# Fitting a minibinder to a FixH family protein

A tryptophan, the only one in the target, sat in a strand of the binding site, in a neighbourhood that mixed hydrophobic side chains with lysines and arginines. The target was a FixH family protein from an unclassified Fictibacillus, possibly just one domain of it, and the binder was a 76-residue minibinder.

Target sequence: MKHIFLLTFLFLLSACNNHVHNHHSSTTEEIMDNSKPVHVDVKVVPDKPKKGQPFSIQAKVTQDNLIVTDADEVIFEVWQDGTSQHTKIRSKTPQKNGLYYIRPKFNKAGKYHVIAHVTAREMHTMPQKQFIVQ

Starting binder: MKYKVTARHVETGERVEIRVYRDDGRVVVELDMKLGTYLIPVESEEDFSLEVDPRGFKRKVRVMGEEFDLIRVELE

Predicted structure:
Amino acid sequence: MKHIFLLTFLFLLSACNNHVHNHHSSTTEEIMDNSKPVHVDVKVVPDKPKKGQPFSIQAKVTQDNLIVTDADEVIFEVWQDGTSQHTKIRSKTPQKNGLYYIRPKFNKAGKYHVIAHVTAREMHTMPQKQFIVQ
Amino acid sequence: MKYKVTARHVETGERVEIRVYRDDGRVVVELDMKLGTYLIPVESEEDFSLEVDPRGFKRKVRVMGEEFDLIRVELE
Repeated sequence: MKHIFLLTFLFLLSACNNHVHNHHSSTTEEIMDNSKPVHVDVKVVPDKPKKGQPFSIQAKVTQDNLIVTDADEVIFEVWQDGTSQHTKIRSKTPQKNGLYYIRPKFNKAGKYHVIAHVTAREMHTMPQKQFIVQ
Repeated sequence: MKYKVTARHVETGERVEIRVYRDDGRVVVELDMKLGTYLIPVESEEDFSLEVDPRGFKRKVRVMGEEFDLIRVELE
């Protein structure tokens, strides 16, 4: 079904929706089924990590309530609040549960930001979370 | 097996320390960067690879898709 776009776009325009109801755009609707959004839930574990102690930044990737284990790319962009120097680290790709992660240990307490850059199902989703390192 | 790699990030020029050791039968990499340390269980060459010419020429380190120029390796 990888080439449906070319066929459906071209000939459906000539069919026009309002008169011939039986062949009205049904093929186009199947292509639209692949448009369901990718959801990414970002968590920091524990919620307030302590400086000098390893913790976990996690992204759970789903589409239509199904776990996505084969994201094309998951990159965590992390920085301390008020700085322009951002670190990007590619996540581990887990085999089974769709939980993508990195394990940082930060030496400075303060407010931090993370963006999870997720490319999956031809979509790019970039949720951001703030957290405090104590 | 425990060793420390000193390297420089190719794109940013950031000097990093990378510790490589075995923990519970698995190779683990600690990538020490300006912001902090990142703990990486190694499962493939994409996670970590060290390319060393015996004559010390064209030496590279890769960690999680990032490329570094090798400066020094020290056994611990």

All structures and effects on binding described here came from computer prediction, not from the bench. A script chose the mutations, and each candidate was compared with the parent sequence, meaning the best design up to that point. Mutated positions always belong to the binder, and the residues they contact belong to the target.

## Candidate 1

The mutations were M to D at position 33, L to D at 35 and M to G at 64. M33, in strand 3, had rested on target T87. Of the two loop residues, L35 had lain against V78, F106 and Y112, and M64 against S91 and K92.

The modeled complex suggested much looser binding, with no reliable placement of the binder. Carboxylates are costly to bury against hydrophobic surface, a likely problem at 35, though the glycine also removed packing.

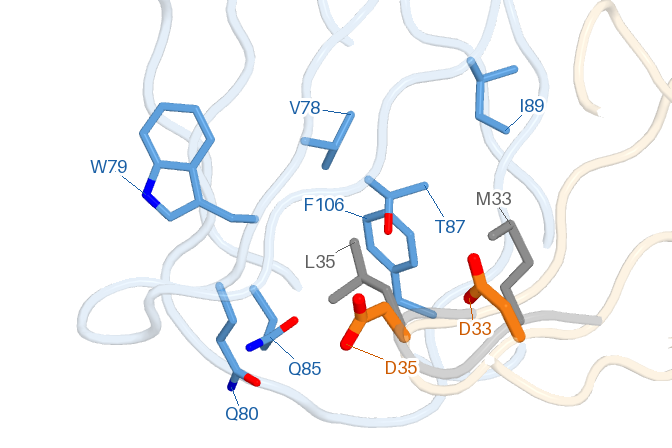
Mutations at 33 and 35 on the parent's pose near target V78, T87 and F106, with old side chains gray, new ones orange and target residues blue. Dashes in these pictures mark polar contacts in a single prediction; only those that persist from model to model count as bonds in the text.

## Candidate 2

This candidate carried Y to H at position 38 and D to N at 47. Y38, in strand 4, had nestled among target T87, I89, I102, P104 and F106, while loop residue D47 formed a salt bridge with K92.

The complex was predicted to be far looser, and its geometry was uncertain. Histidine is probably too polar for that largely hydrophobic patch, and asparagine lacks the charge to pair with lysine.

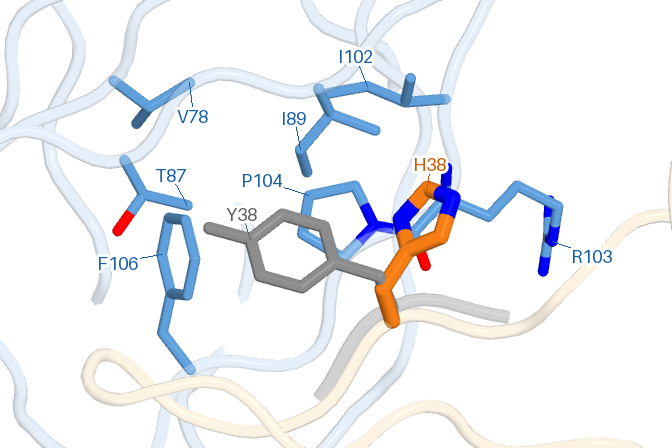
Y to H at 38, with target T87, I89, I102 and P104.

## Candidate 3

Next came L to A at position 31 and Y to W at 38. L31, in strand 3, had only grazed target I89, beside the patch that Y38 covered.

So here was the prediction: much worse binding, without a settled pose. The indole may have been too broad for the patch, or shortening L31 may have weakened the binder's own packing.

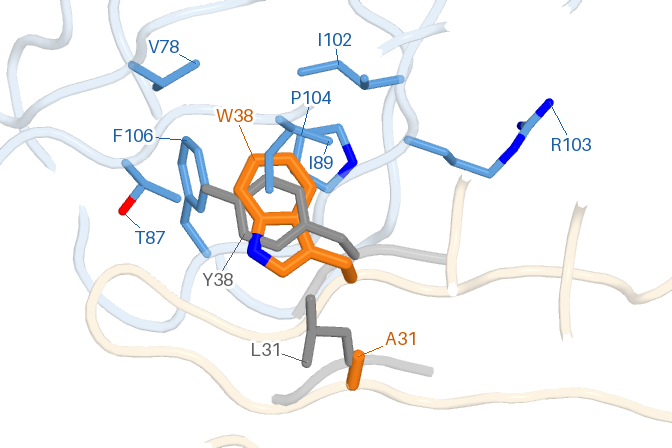
L to A at 31 and Y to W at 38, with target I89, I102 and P104.

## Candidate 4

The mutations were T to W at position 37 and M to E at 64. T37, in strand 4, had leaned on target K105 and hydrogen-bonded to it backbone to backbone. M64 had touched S91 and K92.

Modeling suggested that this pair greatly loosened binding, and no dependable complex emerged. A bulky ring at 37 might have disturbed the backbone pairing, although the new charge at 64 could also have mattered.

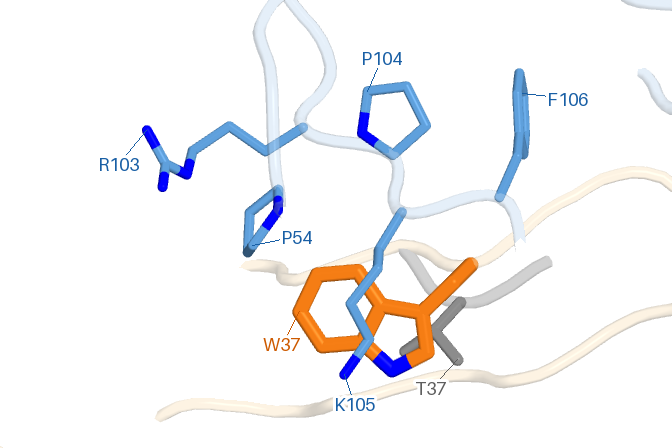
T to W at 37 on the parent's pose, near target P104 and K105.

## Candidate 5

This one combined Y to N at position 38, E to H at 43 and E to W at 46. Y38 had covered the patch around target I89. Loop residue E43 had paired with K92, while nearby E46 had no lasting contact.

The predicted complex was far looser and could not be placed with confidence. Giving up both an aromatic ring and a salt bridge was a plausible cause.

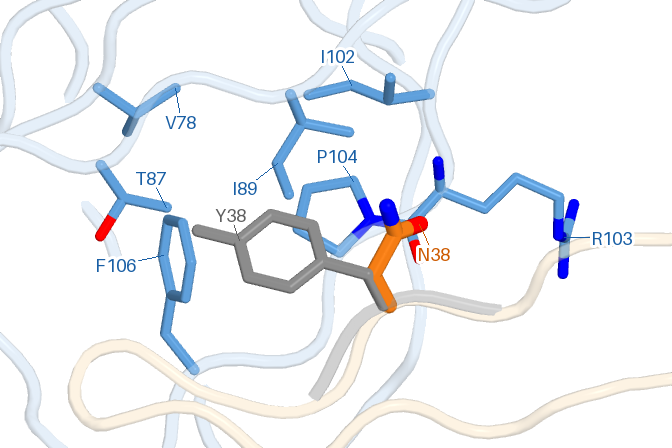
Y to N at 38 on the parent's pose, near target I89, I102 and P104.

## Candidate 6

The mutations, both in strand 4, were Y to F at position 38 and P to I at 41. Y38 had contacted target T87, I89, I102, P104 and F106, and the backbone of P41 had hydrogen-bonded to K92.

Here the prediction was much better binding, and this became the parent sequence. In a shifted pose, F38 kept its neighbours except F106, and I41 kept the bond to K92. Binder L35 gained target W79 and T87, and binder K34 reached Q85. Losing the hydroxyl may have suited the hydrophobic patch, and isoleucine favors a strand more than proline does, but the two effects could not be separated.

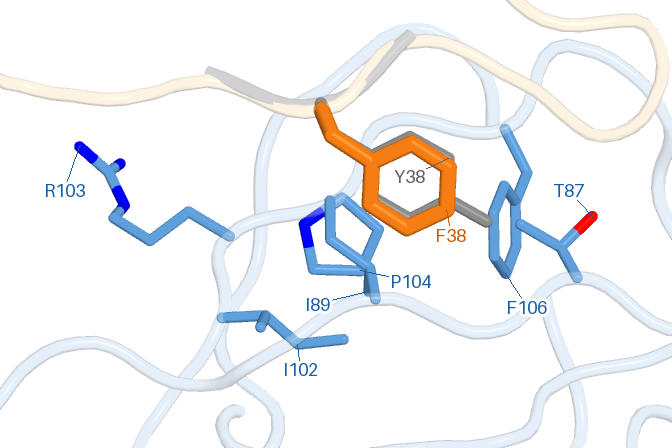
Y to F at 38 near target T87, I89, I102 and P104, with the old binder laid onto the new pose.

## Candidate 7

Strand 4 took G to W at position 36, T to Y at 37 and I to W at 41. G36 had brushed target K105 and F106, T37 had paired with K105, and I41 had bonded to K92.

The model pointed to much looser binding and found no convincing arrangement. So many large rings probably crowded a strand that had to approach the target backbone closely.

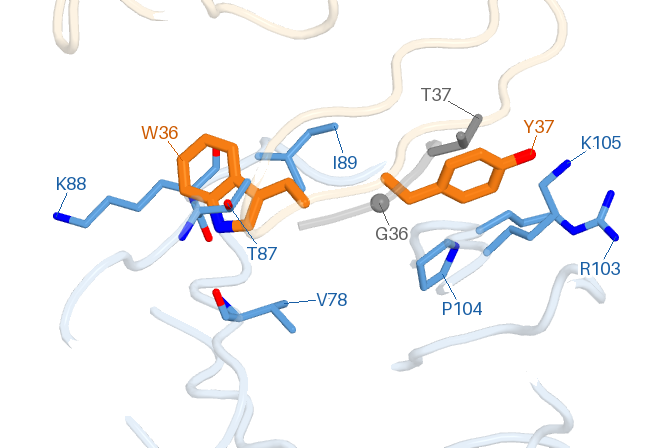
G to W at 36 and T to Y at 37 on the parent's pose, near target P104 and K105.

## Candidate 8

The mutations were F to M at position 38 and E to F at 45. F38 had sat against target T87, I89, I102 and P104, while loop residue E45 made no persistent contact.

The computed complex was far looser. As the pose moved, M38 traded T87 for R103, and F45 found no partner. Binder M33 slid from target T87 to I89, and binder L35 left W79 and T87 while gaining a backbone bond to N107. A flexible methionine may have anchored the strand less well than a flat ring.

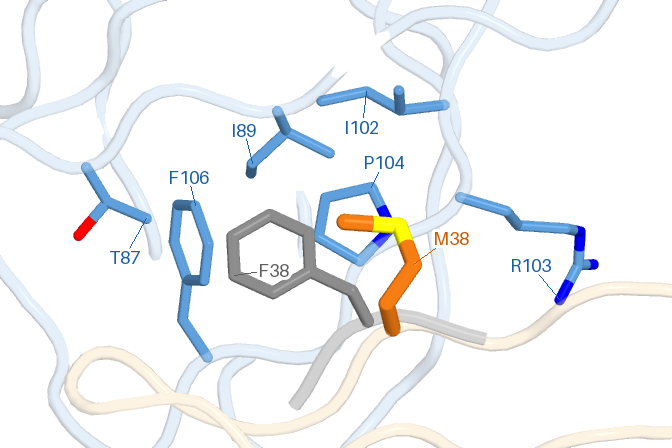
F to M at 38, with target T87, I89, I102, R103 and P104.

## Candidate 9

This candidate had L to E at position 39, I to A at 41 and S to K at 49. L39, in strand 4, had lain on target R103 and paired with its backbone. I41 had bonded to K92, and S49, in strand 5, had no regular partner.

The prediction came out worse, though less drastically. E39 kept the R103 contacts and added a salt bridge, but in the shifted pose A41 lost K92 and only skimmed Y101. K49 stayed unengaged, and binder K34 left target Q85. The new charge pair apparently did not offset the other changes.

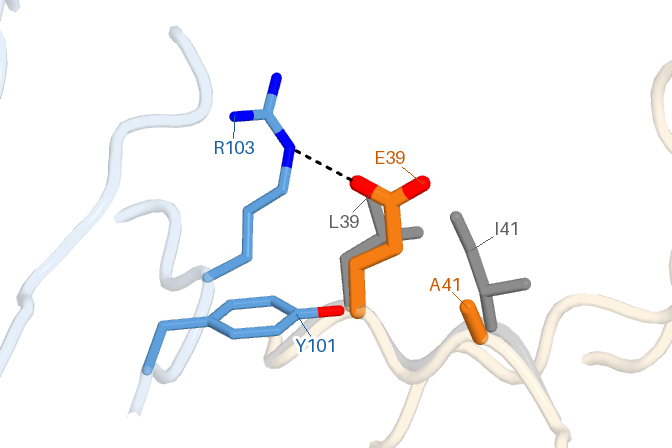
L to E at 39 and I to A at 41, with target Y101 and R103.

## Candidate 10

The mutations were G to A at position 36, T to M at 37 and M to A at 64. G36 had lightly touched target K105 and F106, T37 had paired with K105, and M64 had rested on S91 and K92.

The modeled complex suggested tighter binding, making this the parent sequence. A36 now pressed on F106, M37 preserved the K105 contacts, and A64 formed a backbone-to-backbone bond with R90. The pose shifted, taking binder K34 off target Q85 and binder L35 off T87. The methyl at 36 may have filled a small gap, and trimming 64 may have let its loop come closer, but no mutation was tested alone.

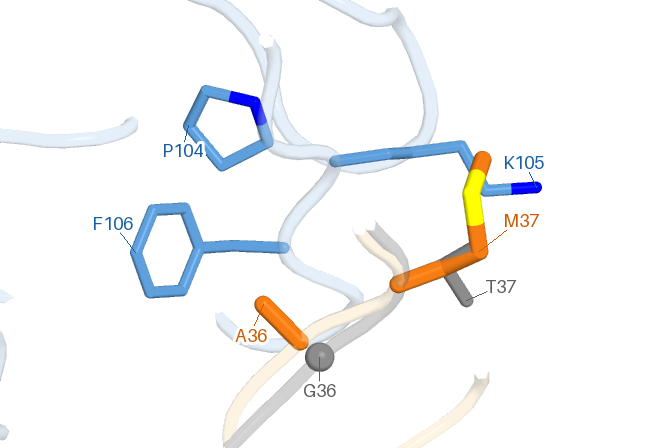
G to A at 36 and T to M at 37, with target P104, K105 and F106.

## Candidate 11

Next were F to I at position 38 and E to S at 46. F38 had spanned target T87, I89, I102 and P104, and E46 by now formed a salt bridge with K92.

The complex was predicted to be much looser. I38 reached only I89 and P104, and S46 merely grazed T93. The binder shifted: L35 exchanged target W79 and Y112 for T87, and A64 lost R90. New contacts from binder L39 to target P54 and binder E66 to R90 did not compensate. Reduced coverage at 38 and the missing charge probably both counted.

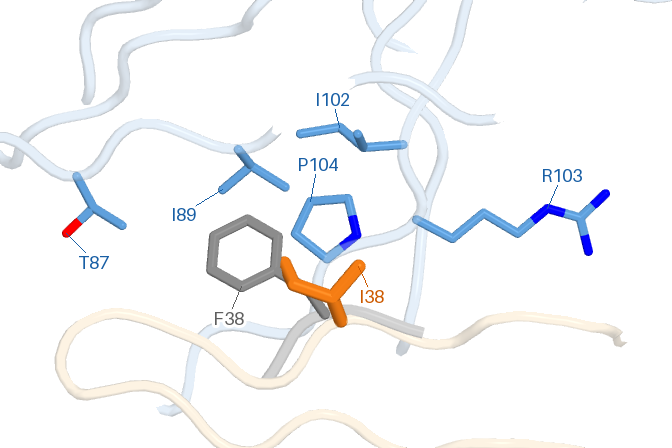
F to I at 38, with target T87, I89, I102 and P104.

## Candidate 12

The mutations were M to F at position 37 and G to E at 65. M37 had run along target K105, backbones bonded, and loop residue G65 had just brushed R90.

The forecast for this variant was far worse binding, with no trustworthy pose. As with tryptophan and tyrosine, a ring at 37 may have fitted poorly, though the loop may also have needed glycine's flexibility.

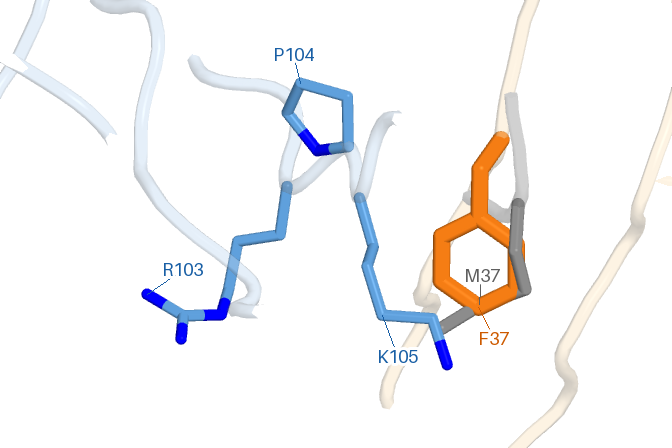
M to F at 37 on the parent's pose, near target R103, P104 and K105.

## Candidate 13

This one carried E to D at position 14, L to N at 31 and E to R at 43. E14, in strand 2, had hydrogen-bonded to target Q85, while L31 and E43 had only skimmed I89 and T93, respectively.

Modeling suggested much looser binding and left the pose unresolved. Aspartate may have fallen short of Q85, asparagine may have unsettled strand 3, and arginine may have been repelled by target K92.

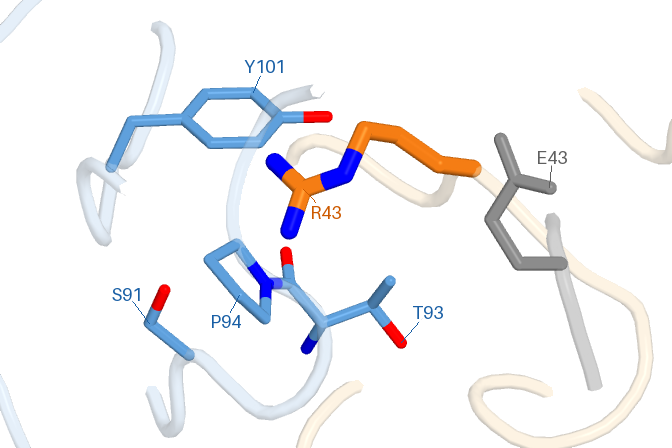
E to R at 43 on the parent's pose, near target S91, T93 and Y101.

## Candidate 14

The mutations were L to F at position 50 and E to G at 51, in strand 5, and K to I at 60, in strand 6. None of these residues had consistently touched the target.

The predicted complex was tighter, and this became the parent sequence. The pose shifted, but the new residues also stayed clear of the target, so the contacts did not explain the gain. An effect through the binder's own fold was possible.

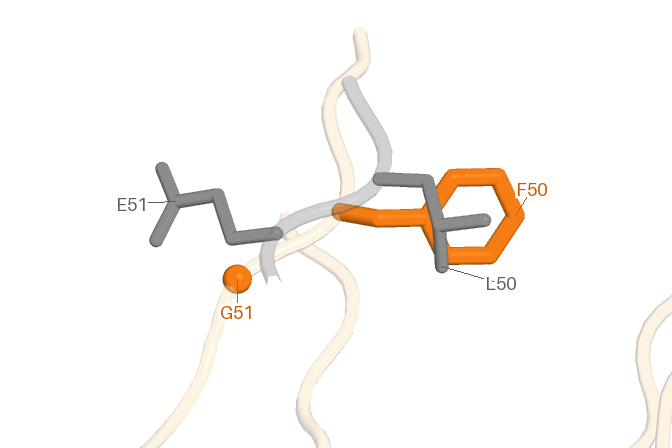
L to F at 50 and E to G at 51, with no target residue close enough to draw.

## Candidate 15

This candidate paired A to Q at position 36 with D to F at 47. A36 had sat against target F106, and D47 now only grazed K92.

The prediction was much worse binding, without a credible pose. Glutamine was probably too long and polar for the space beside F106, and the change at 47 removed a negative charge near K92.

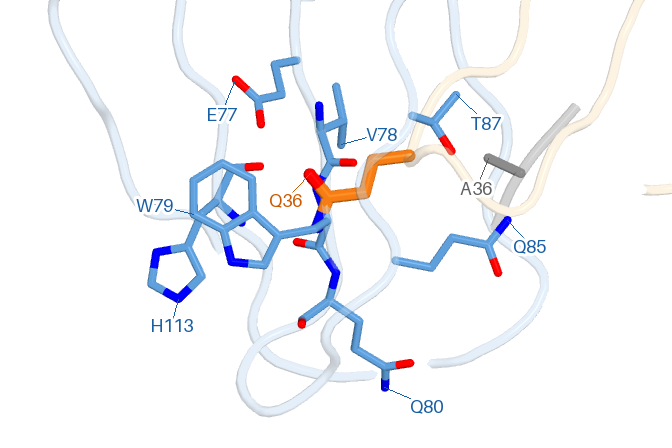
A to Q at 36 on the parent's pose, near target V78, W79 and T87.

## Candidate 16

The mutations were E to I at position 14 and E to D at 66. E14 had hydrogen-bonded to target Q85, and E66, in strand 7, had lain against K88.

The modeled complex suggested far looser binding. Neither replacement held a contact, and as the pose moved, binder L35 lost target W79 and Y112 and binder E43 lost T93. Isoleucine cannot make the side-chain bond and aspartate has less reach, so these outlying glutamates may have helped steady the binder.

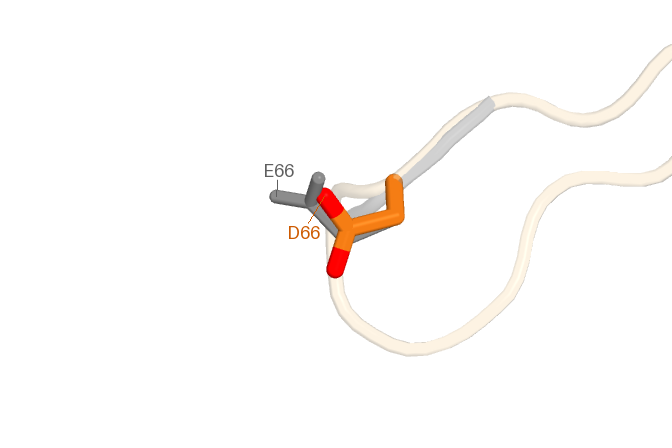
E to D at 66, with the old binder laid onto the new pose and no target residue close enough to draw.

## Candidate 17

The mutations were F to N at position 38, E to L at 46 and G to L at 65. F38 had covered the patch around target I89, E46 had packed and paired with K92, and G65 had brushed R90.

The complex was predicted to be much looser, with no well-defined pose. A small polar residue on the hydrophobic patch and a lost salt bridge were likely reasons.

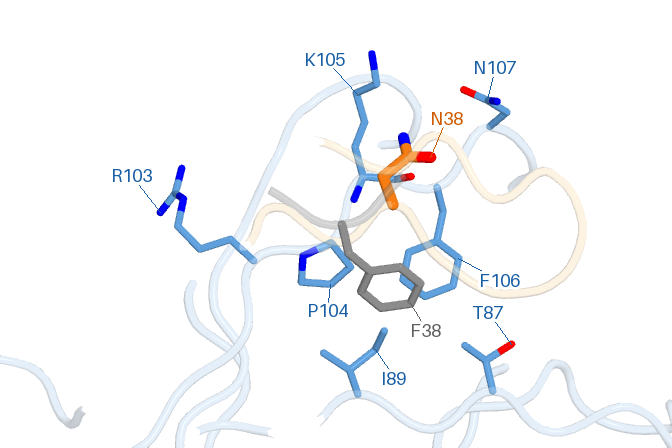
F to N at 38 on the parent's pose, near target T87, I89 and P104.

## What this target wants

Candidate 14 was the best design overall, with a confidently modeled interface and much better predicted binding than the start. It combined the mutations of candidates 6, 10 and 14.

Final binder: MKYKVTARHVETGERVEIRVYRDDGRVVVELDMKLAMFLIIVESEEDFSFGVDPRGFKRIVRVAGEEFDLIRVELE

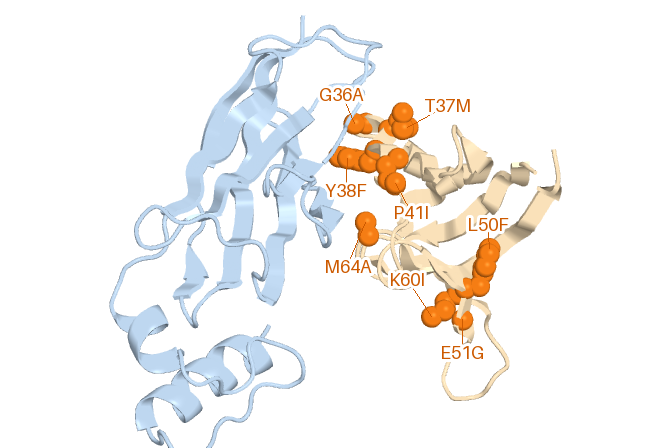
The final complex, with the target pale blue, the binder pale orange and side chains changed from the start shown as orange spheres.

The predictions favored an interface built on binder strand 4, with M37 and L39 bonded to the backbone of target K105 and R103. Between them, phenylalanine at 38 suited the patch of target T87, I89, I102 and P104. Just upstream, the favored arrangement was a small alanine at 36 against target F106, a leucine at 35 among V78, W79, F106 and Y112, and a methionine at 33 on T87.

Around the rim, the models favored binder glutamates, with E14 at target Q85, E43 at T93, E46 at K92 and E66 at K88. A small residue at 64 accompanied a backbone bond to target R90.

The predictions disfavored designs with aspartate at 33 and 35, large residues at 36, aromatic rings at 37, polar, aliphatic or oversized replacements at 38, or shortened or neutralized rim glutamates. Every candidate changed several positions together, so these preferences remain inferences.